Substitutions in an antibody Fv against ribosomal protein bS6

Our target is small ribosomal subunit protein bS6 from Halobacteroidaceae: MRKYETMFILNSDLEEEATESLVEKLTGVIADNDGELVDVDEWGTKELAYEINDQKAGYYTVVNFEGTPATVNELKRNYKINDNVMRYIVLRDE

We start from this antibody Fv, with its heavy chain (HC) and light chain (LC) each numbered sequentially: VH: QVQLVQSGAEVKKPGSSVKVSCKASGGTYIHVAFHWVRQAPGQGLEWIGRIRLKSGKTNYNQKFKGRATITADKSTSTAYMELSSLRSEDTAVYYCARDGDGVPFYLGYWGQGTLVTVSS VL: QIQLTQSPSSLSASVGDRVTITCSASSSVFDVYWYQQKPGKAPKAWIYYTDILESGVPSRFSGSGSGTDYTLTISSLQPEDFATYYCQQANSIPFTFGGGTKVEIK

The two are predicted to dock like this:
Amino acid sequence: MRKYETMFILNSDLEEEATESLVEKLTGVIADNDGELVDVDEWGTKELAYEINDQKAGYYTVVNFEGTPATVNELKRNYKINDNVMRYIVLRDE
Amino acid sequence: QVQLVQSGAEVKKPGSSVKVSCKASGGTYIHVAFHWVRQAPGQGLEWIGRIRLKSGKTNYNQKFKGRATITADKSTSTAYMELSSLRSEDTAVYYCARDGDGVPFYLGYWGQGTLVTVSS
Amino acid sequence: QIQLTQSPSSLSASVGDRVTITCSASSSVFDVYWYQQKPGKAPKAWIYYTDILESGVPSRFSGSGSGTDYTLTISSLQPEDFATYYCQQANSIPFTFGGGTKVEIK
Repeated sequence: MRKYETMFILNSDLEEEATESLVEKLTGVIADNDGELVDVDEWGTKELAYEINDQKAGYYTVVNFEGTPATVNELKRNYKINDNVMRYIVLRDE
Repeated sequence: QVQLVQSGAEVKKPGSSVKVSCKASGGTYIHVAFHWVRQAPGQGLEWIGRIRLKSGKTNYNQKFKGRATITADKSTSTAYMELSSLRSEDTAVYYCARDGDGVPFYLGYWGQGTLVTVSS
Repeated sequence: QIQLTQSPSSLSASVGDRVTITCSASSSVFDVYWYQQKPGKAPKAWIYYTDILESGVPSRFSGSGSGTDYTLTISSLQPEDFATYYCQQANSIPFTFGGGTKVEIK
């Protein structure tokens, strides 16, 4: 198990309930793939420093977790296939 | 517009400690991290560590294990870095930097630097 | 830890020249970040997420790359571009910088 930090930015046009559901889905990928959530910090809607898909704002969430390379690979796959994930970053904390 | 203002230059003896401060102004975001980076004379940049302002969570370069301590005061938007057991090799300009707006891990704003000179 | 190797370590160029700086990582990274530093000054944020220019950075600058190989390009060098450029990775702790590329007047 290694320590990771990830941030993902969701489409700010999502309704509150859809936003909550997507956050739960994405964080659930970590637990479902041999990971352990350490902290989930929802920053909420923030103005973007640059435009993504003609959007000037996004819903930011930062997650600290422990997992394996397989955990991270599956998380990235889920980010890539979801049209409402505008951008993401994964950092290994070690 | 974000500005980072650091404390003044310091002259220290080997074995002592130094504490450098970095006050941010022009920003109110609590979801930022402050980083410390040093540059020895004529050398490149070396990352020391960071602290997230809201949570107080820190990460350190293992090279400075046990010697560097990074703290922050949320009420004043001020970050601190203390380096102990100073050696002549620690002579460098110490920069603080803050995350870019909505771009973590990227050093979007930099302080003016603090020269720390370690000499016997 | 991930090591970044910049090439060249220095170069001499004339105003108007096309300049390419490379940054090679010891293992794959998602992105690199670039900083410009002039003598006696703090570094400035320049390019983030590999290819997005910081506000105020002239369009003659560009970034590209993926995996282990990244570049910063200046399409037509101007007098104010003479500086040292550093790449940075944030894929794993510790964050690391390349050794820098000093761009000098020929």

All the structures and outcomes here are computed predictions, not measurements, and real binding may differ.

1. We begin with HC histidine 31 to tyrosine, in CDR-H1. The histidine lies against target Trp43 and hydrogen-bonds to it. Per the model, binding falls far below that of the starting design. The variant cannot be placed reliably on the target, so we can only suspect that the larger ring fits poorly beside Trp43. The starting sequence remains our working design.

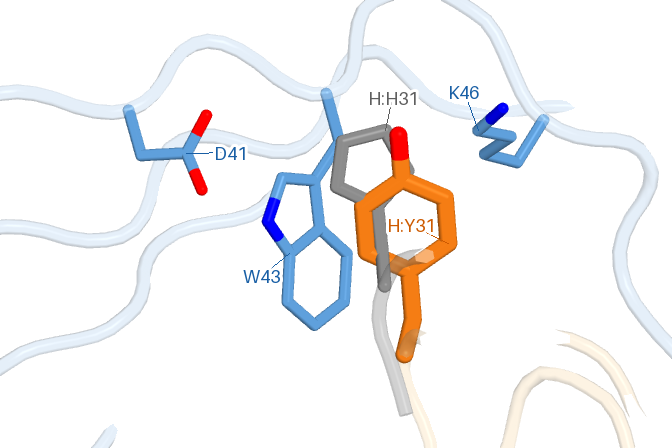
HC histidine 31 (gray) to tyrosine (orange), with target Asp41, Trp43 and Lys46 in blue. Dashes in these pictures mark polar contacts in a single prediction; a bond that most other predictions lack is treated as absent in the text.

2. Next is LC asparagine 91 to lysine, in CDR-L3, where the asparagine forms a backbone-to-backbone hydrogen bond with target Arg92. The prediction is a probable wash. That bond goes, and the lysine only grazes target Val90. The binder also shifts, separating HC Phe105 from target Glu5, and LC Phe30 from target Lys76 and Val90. The contacts do not explain why this costs so little. We keep asparagine.

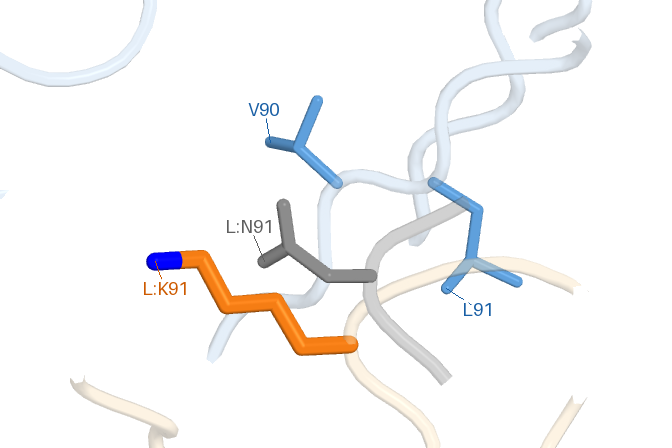
LC asparagine 91 to lysine, with target Val90 and Leu91.

3. In CDR-L2 we take LC tyrosine 49 to arginine. The tyrosine rests on target Tyr50, Arg87 and Ile89. According to the prediction, this makes the binder far worse at holding the target. No dependable pose emerges. Plausibly, the substitution removes a useful aromatic surface and brings a positive charge too near Arg87. Tyrosine stays.

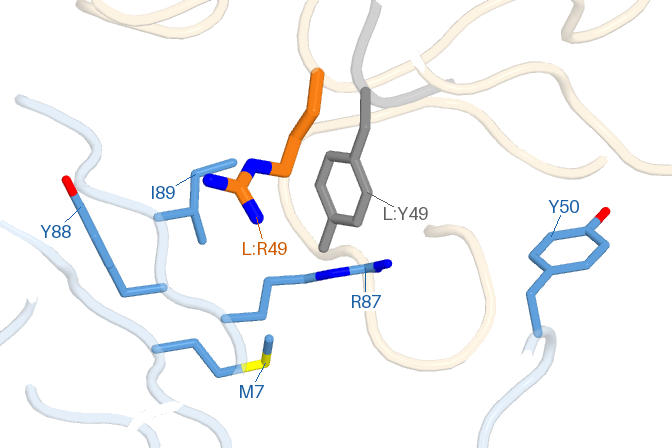
LC tyrosine 49 to arginine, with target Tyr50, Arg87 and Ile89.

4. Now consider HC phenylalanine 105 to tyrosine, in CDR-H3. The phenylalanine sits against target Glu5, Ile89 and Leu91. Compared with the working design, this binder shows a large gain in predicted affinity. Tyrosine retains those contacts, reaches target Met7 and hydrogen-bonds to Glu5, while HC Asn59 gains a hydrogen bond to target Asp93. A ring tipped with a hydroxyl seems well matched to a hydrophobic patch with an acidic edge. This becomes the working design.

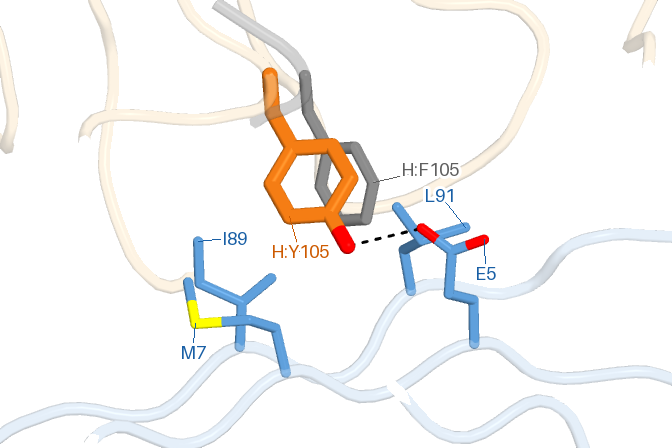
HC phenylalanine 105 to tyrosine, with target Glu5, Met7, Ile89 and Leu91.

5. This design changes LC alanine 90 to leucine, in CDR-L3. The alanine just brushes target Ile89 and Leu91. The model says the substitution greatly weakens the interface. Leucine makes only a glancing contact with Ile89, and a salt bridge between LC Asp31 and target Arg87 disappears. There may be too little room here, so that added bulk disturbs neighbouring loops. We keep alanine.

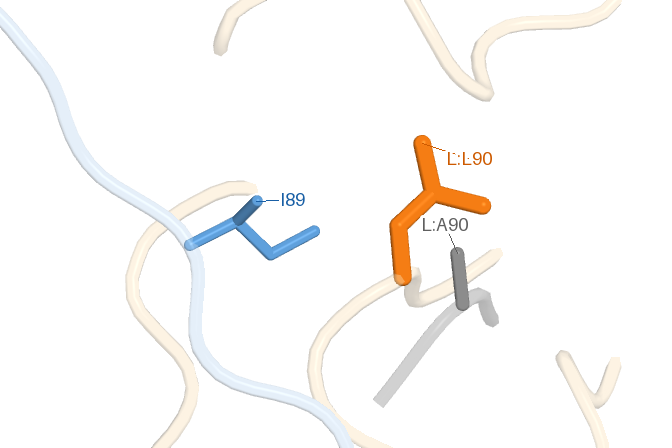
LC alanine 90 to leucine, with target Ile89.

6. In CDR-L1 we try LC phenylalanine 30 to aspartate. The ring touches target Lys76, Tyr88, Ile89 and Val90. The model's call on binding is about unchanged from the working design. Aspartate gives up that packing and forms a salt bridge with Lys76, on a target helix. The gain and the loss appear to cancel, and phenylalanine stays.

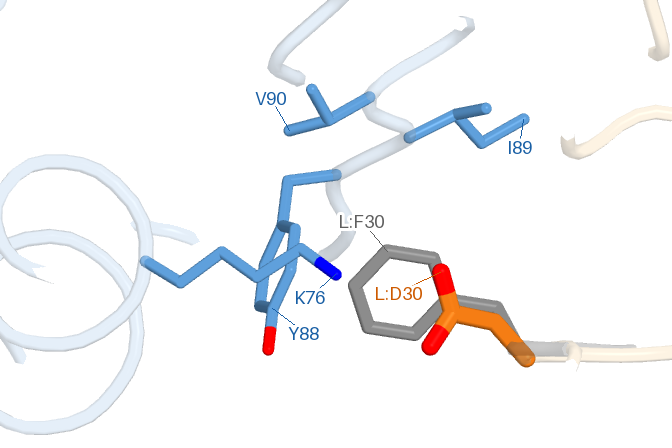
LC phenylalanine 30 to aspartate, with target Lys76, Tyr88, Ile89 and Val90.

7. Here we change HC tyrosine 29 to histidine, in CDR-H1, where the tyrosine leans on target Lys46. Predicted binding moves neither up nor down to speak of. The histidine finds no consistent partner on the target, which suggests that the Lys46 contact contributes little. The substitution is not carried forward.

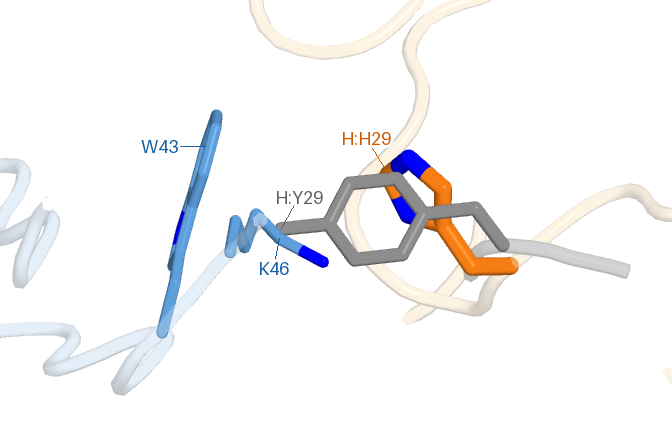
HC tyrosine 29 to histidine, with target Trp43 and Lys46.

8. Next comes HC tyrosine 105 to aspartate. This tyrosine hydrogen-bonds to target Glu5 and nestles among Glu5, Met7, Ile89 and Leu91. The prediction is a probable impairment, and a large one. The model settles on no trustworthy arrangement for the complex. Presumably aspartate cannot cover the hydrophobic patch as either aromatic ring does, and its charge repels Glu5. We keep tyrosine.

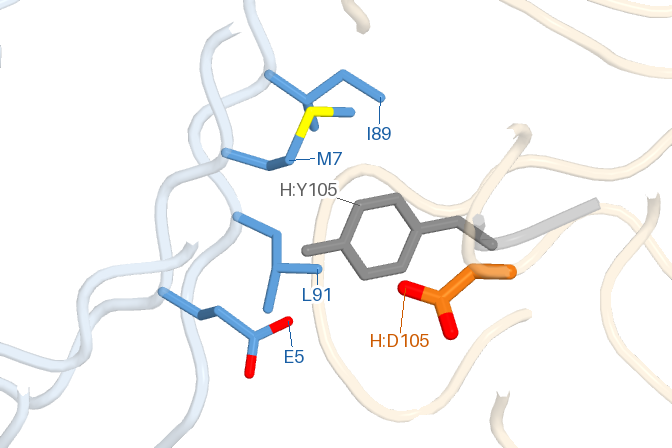
HC tyrosine 105 to aspartate, overlaid on the working design's pose, with target Glu5, Met7, Ile89 and Leu91.

9. Now we take LC tyrosine 49 to tryptophan. In the working design, the tyrosine contacts target Tyr50 and Arg87. According to the prediction, the binder becomes better at holding the target. Tryptophan keeps Arg87 and, in this structure, exchanges Tyr50 for target Ile9. Together with the arginine result, this suggests that the site prefers a broad, uncharged ring able to reach hydrophobic surface. LC Trp49 joins the working design.

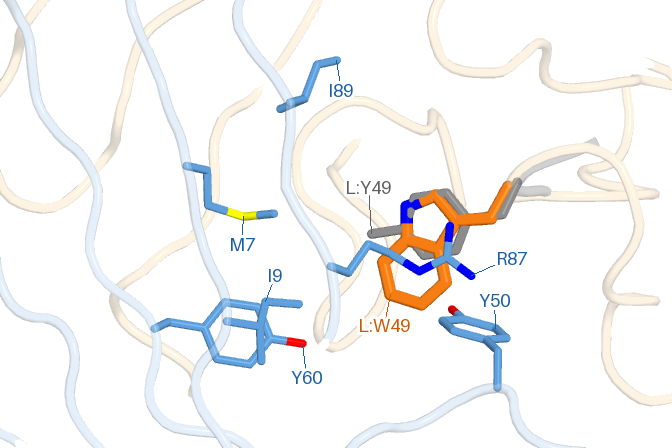
LC tyrosine 49 to tryptophan, with target Ile9, Tyr50 and Arg87.

10. On this background we test HC histidine 31 to tyrosine. Here the histidine touches target Trp43 without a hydrogen bond. Compared with the working design, the variant shows a loss of predicted affinity. Tyrosine also lies against Trp43, so the contacts alone do not explain the difference, though the compact histidine may simply fit better. Histidine stays.

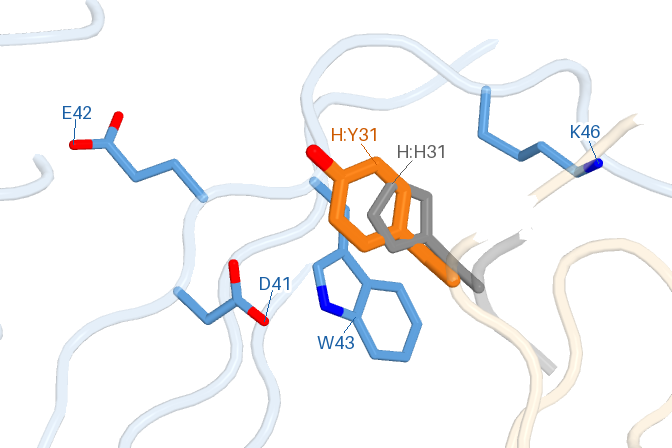
HC histidine 31 to tyrosine, with target Asp41, Glu42, Trp43 and Lys46.

11. We also revisit LC phenylalanine 30 to aspartate. The ring still covers target Lys76, Tyr88, Ile89 and Val90. The model says the substitution strengthens the interface. Aspartate again forms a salt bridge with Lys76, and this time LC Asn91 gains a hydrogen bond to the backbone of target Val90. That bond may tip what is an even trade in design 6. The two designs differ only at LC position 49, so the benefit appears to depend on the tryptophan there. We carry LC Asp30 forward.

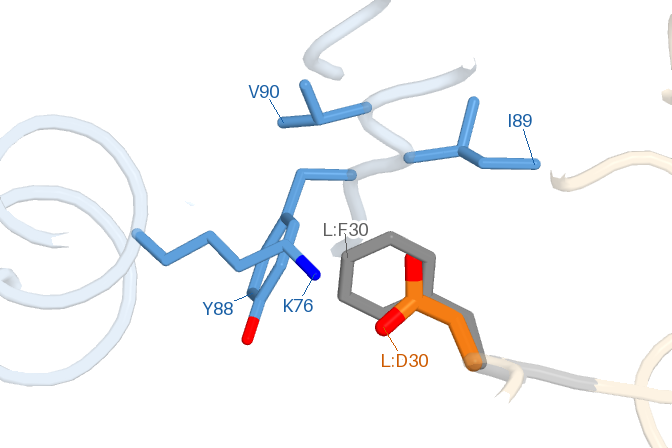
LC phenylalanine 30 to aspartate, with target Lys76, Tyr88, Ile89 and Val90.

12. This design takes HC tyrosine 29, which rests on target Lys46, to tryptophan. The computed verdict on binding is essentially unchanged from the working design. The larger ring touches target Trp43 as well as Lys46. Since neither losing nor adding contact here makes much difference, the position is probably peripheral. We keep tyrosine.

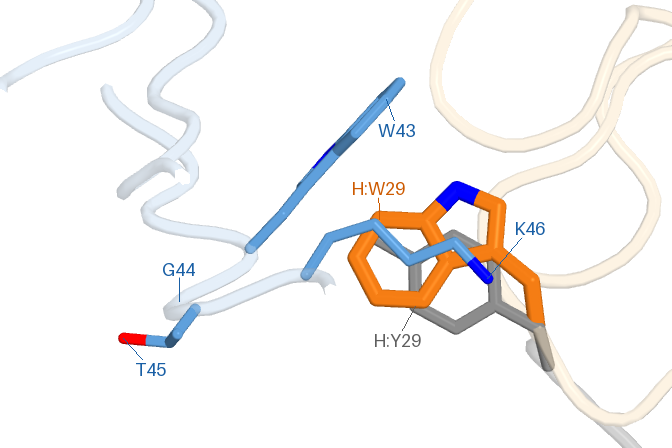
HC tyrosine 29 to tryptophan, with target Trp43, Gly44, Thr45 and Lys46.

13. Next is HC histidine 31 to methionine. In the current working design, the histidine both presses against target Trp43 and hydrogen-bonds to it. Per the model, binding moves downward. Methionine preserves the packing but loses the bond, and a flexible, nonpolar chain is likely a poor stand-in for a small polar ring. Histidine stays.

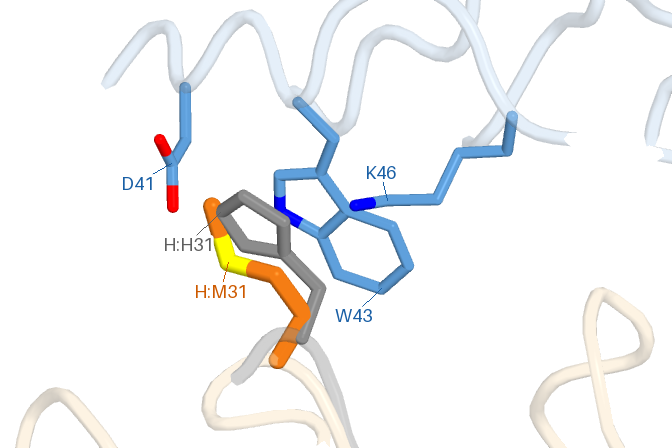
HC histidine 31 to methionine, with target Asp41, Trp43 and Lys46.

14. We try HC histidine 31 to tyrosine on this same background, starting from the same packing and hydrogen bond with target Trp43. The prediction is a probable impairment. Tyrosine touches Trp43 without bonding to it. The missing bond may matter, but design 10 suffers with no such bond to lose, so shape probably counts too. We retain histidine.

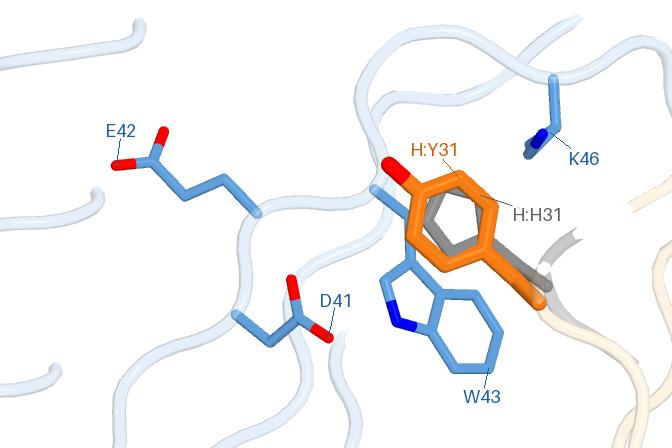
HC histidine 31 to tyrosine, with target Asp41, Glu42, Trp43 and Lys46.

15. In CDR-H2 we change HC lysine 57 to glutamine. In the working design, the lysine only skims target Asn64. According to the prediction, the binder is hardly better or worse at holding the target. Glutamine hydrogen-bonds to target Glu5, which perhaps adds little because HC Arg50, Arg52 and Tyr105 already engage that residue. Lysine stays.

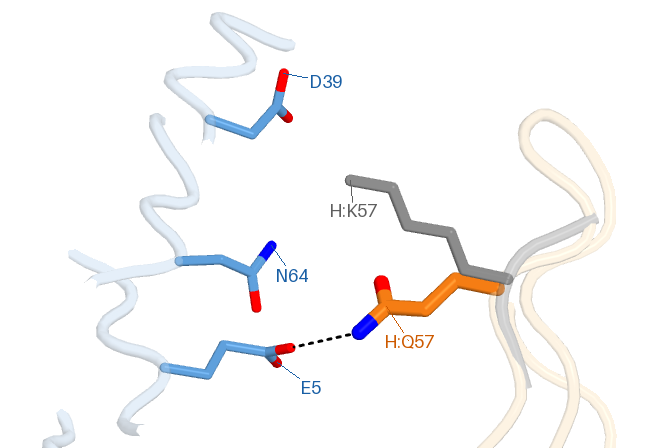
HC lysine 57 to glutamine, with target Glu5, Asp39 and Asn64.

The best of the series is design 11, predicted to bind far better than the start. It combines HC phenylalanine 105 to tyrosine, LC tyrosine 49 to tryptophan and LC phenylalanine 30 to aspartate.

Here is its sequence: VH: QVQLVQSGAEVKKPGSSVKVSCKASGGTYIHVAFHWVRQAPGQGLEWIGRIRLKSGKTNYNQKFKGRATITADKSTSTAYMELSSLRSEDTAVYYCARDGDGVPYYLGYWGQGTLVTVSS VL: QIQLTQSPSSLSASVGDRVTITCSASSSVDDVYWYQQKPGKAPKAWIYWTDILESGVPSRFSGSGSGTDYTLTISSLQPEDFATYYCQQANSIPFTFGGGTKVEIK

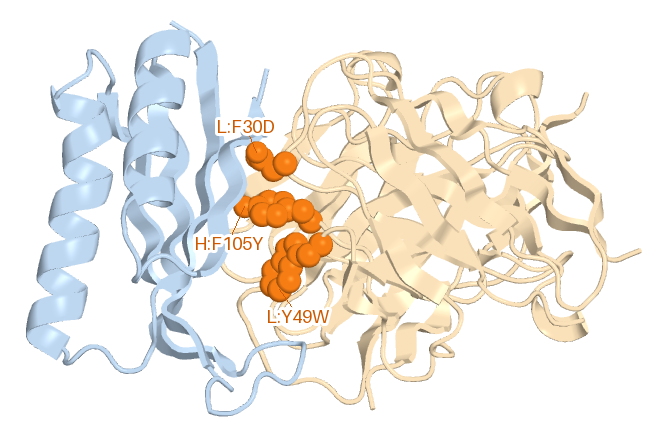
The whole final complex, with the target in pale blue, the binder in pale orange and the side chains that differ from the start as orange spheres.

So what does this target want from a binder? The predictions favor aromatic rings against its strands, with polar partners for the charges nearby. At HC 105 they favor tyrosine, which covers target Met7, Ile89 and Leu91 while bonding to Glu5. At LC 49 they favor tryptophan, which in the final complex meets target Ile9, Tyr50 and Arg87. Histidine is preferred at HC 31, beside target Trp43, and a small alanine at LC 90. Aspartate at LC 30, paired with target Lys76, helps once LC Trp49 is present.

Other modelled contacts surround these, although no substitution tests them. HC Arg50 and Arg52 form salt bridges with target Glu5, HC Pro104 lies on target Met7 and Trp43, LC Tyr48 and Ile52 meet target Tyr50, and LC Ile93 pairs its backbone with that of target Arg92.

The predictions argue against replacing the rings at HC 105 and LC 49 with charges like those they face, against leucine's bulk at LC 90, and against tyrosine or methionine at HC 31. They are indifferent to the substitutions tried at HC 29, HC 57 and LC 91, so an added contact does not by itself promise tighter predicted binding.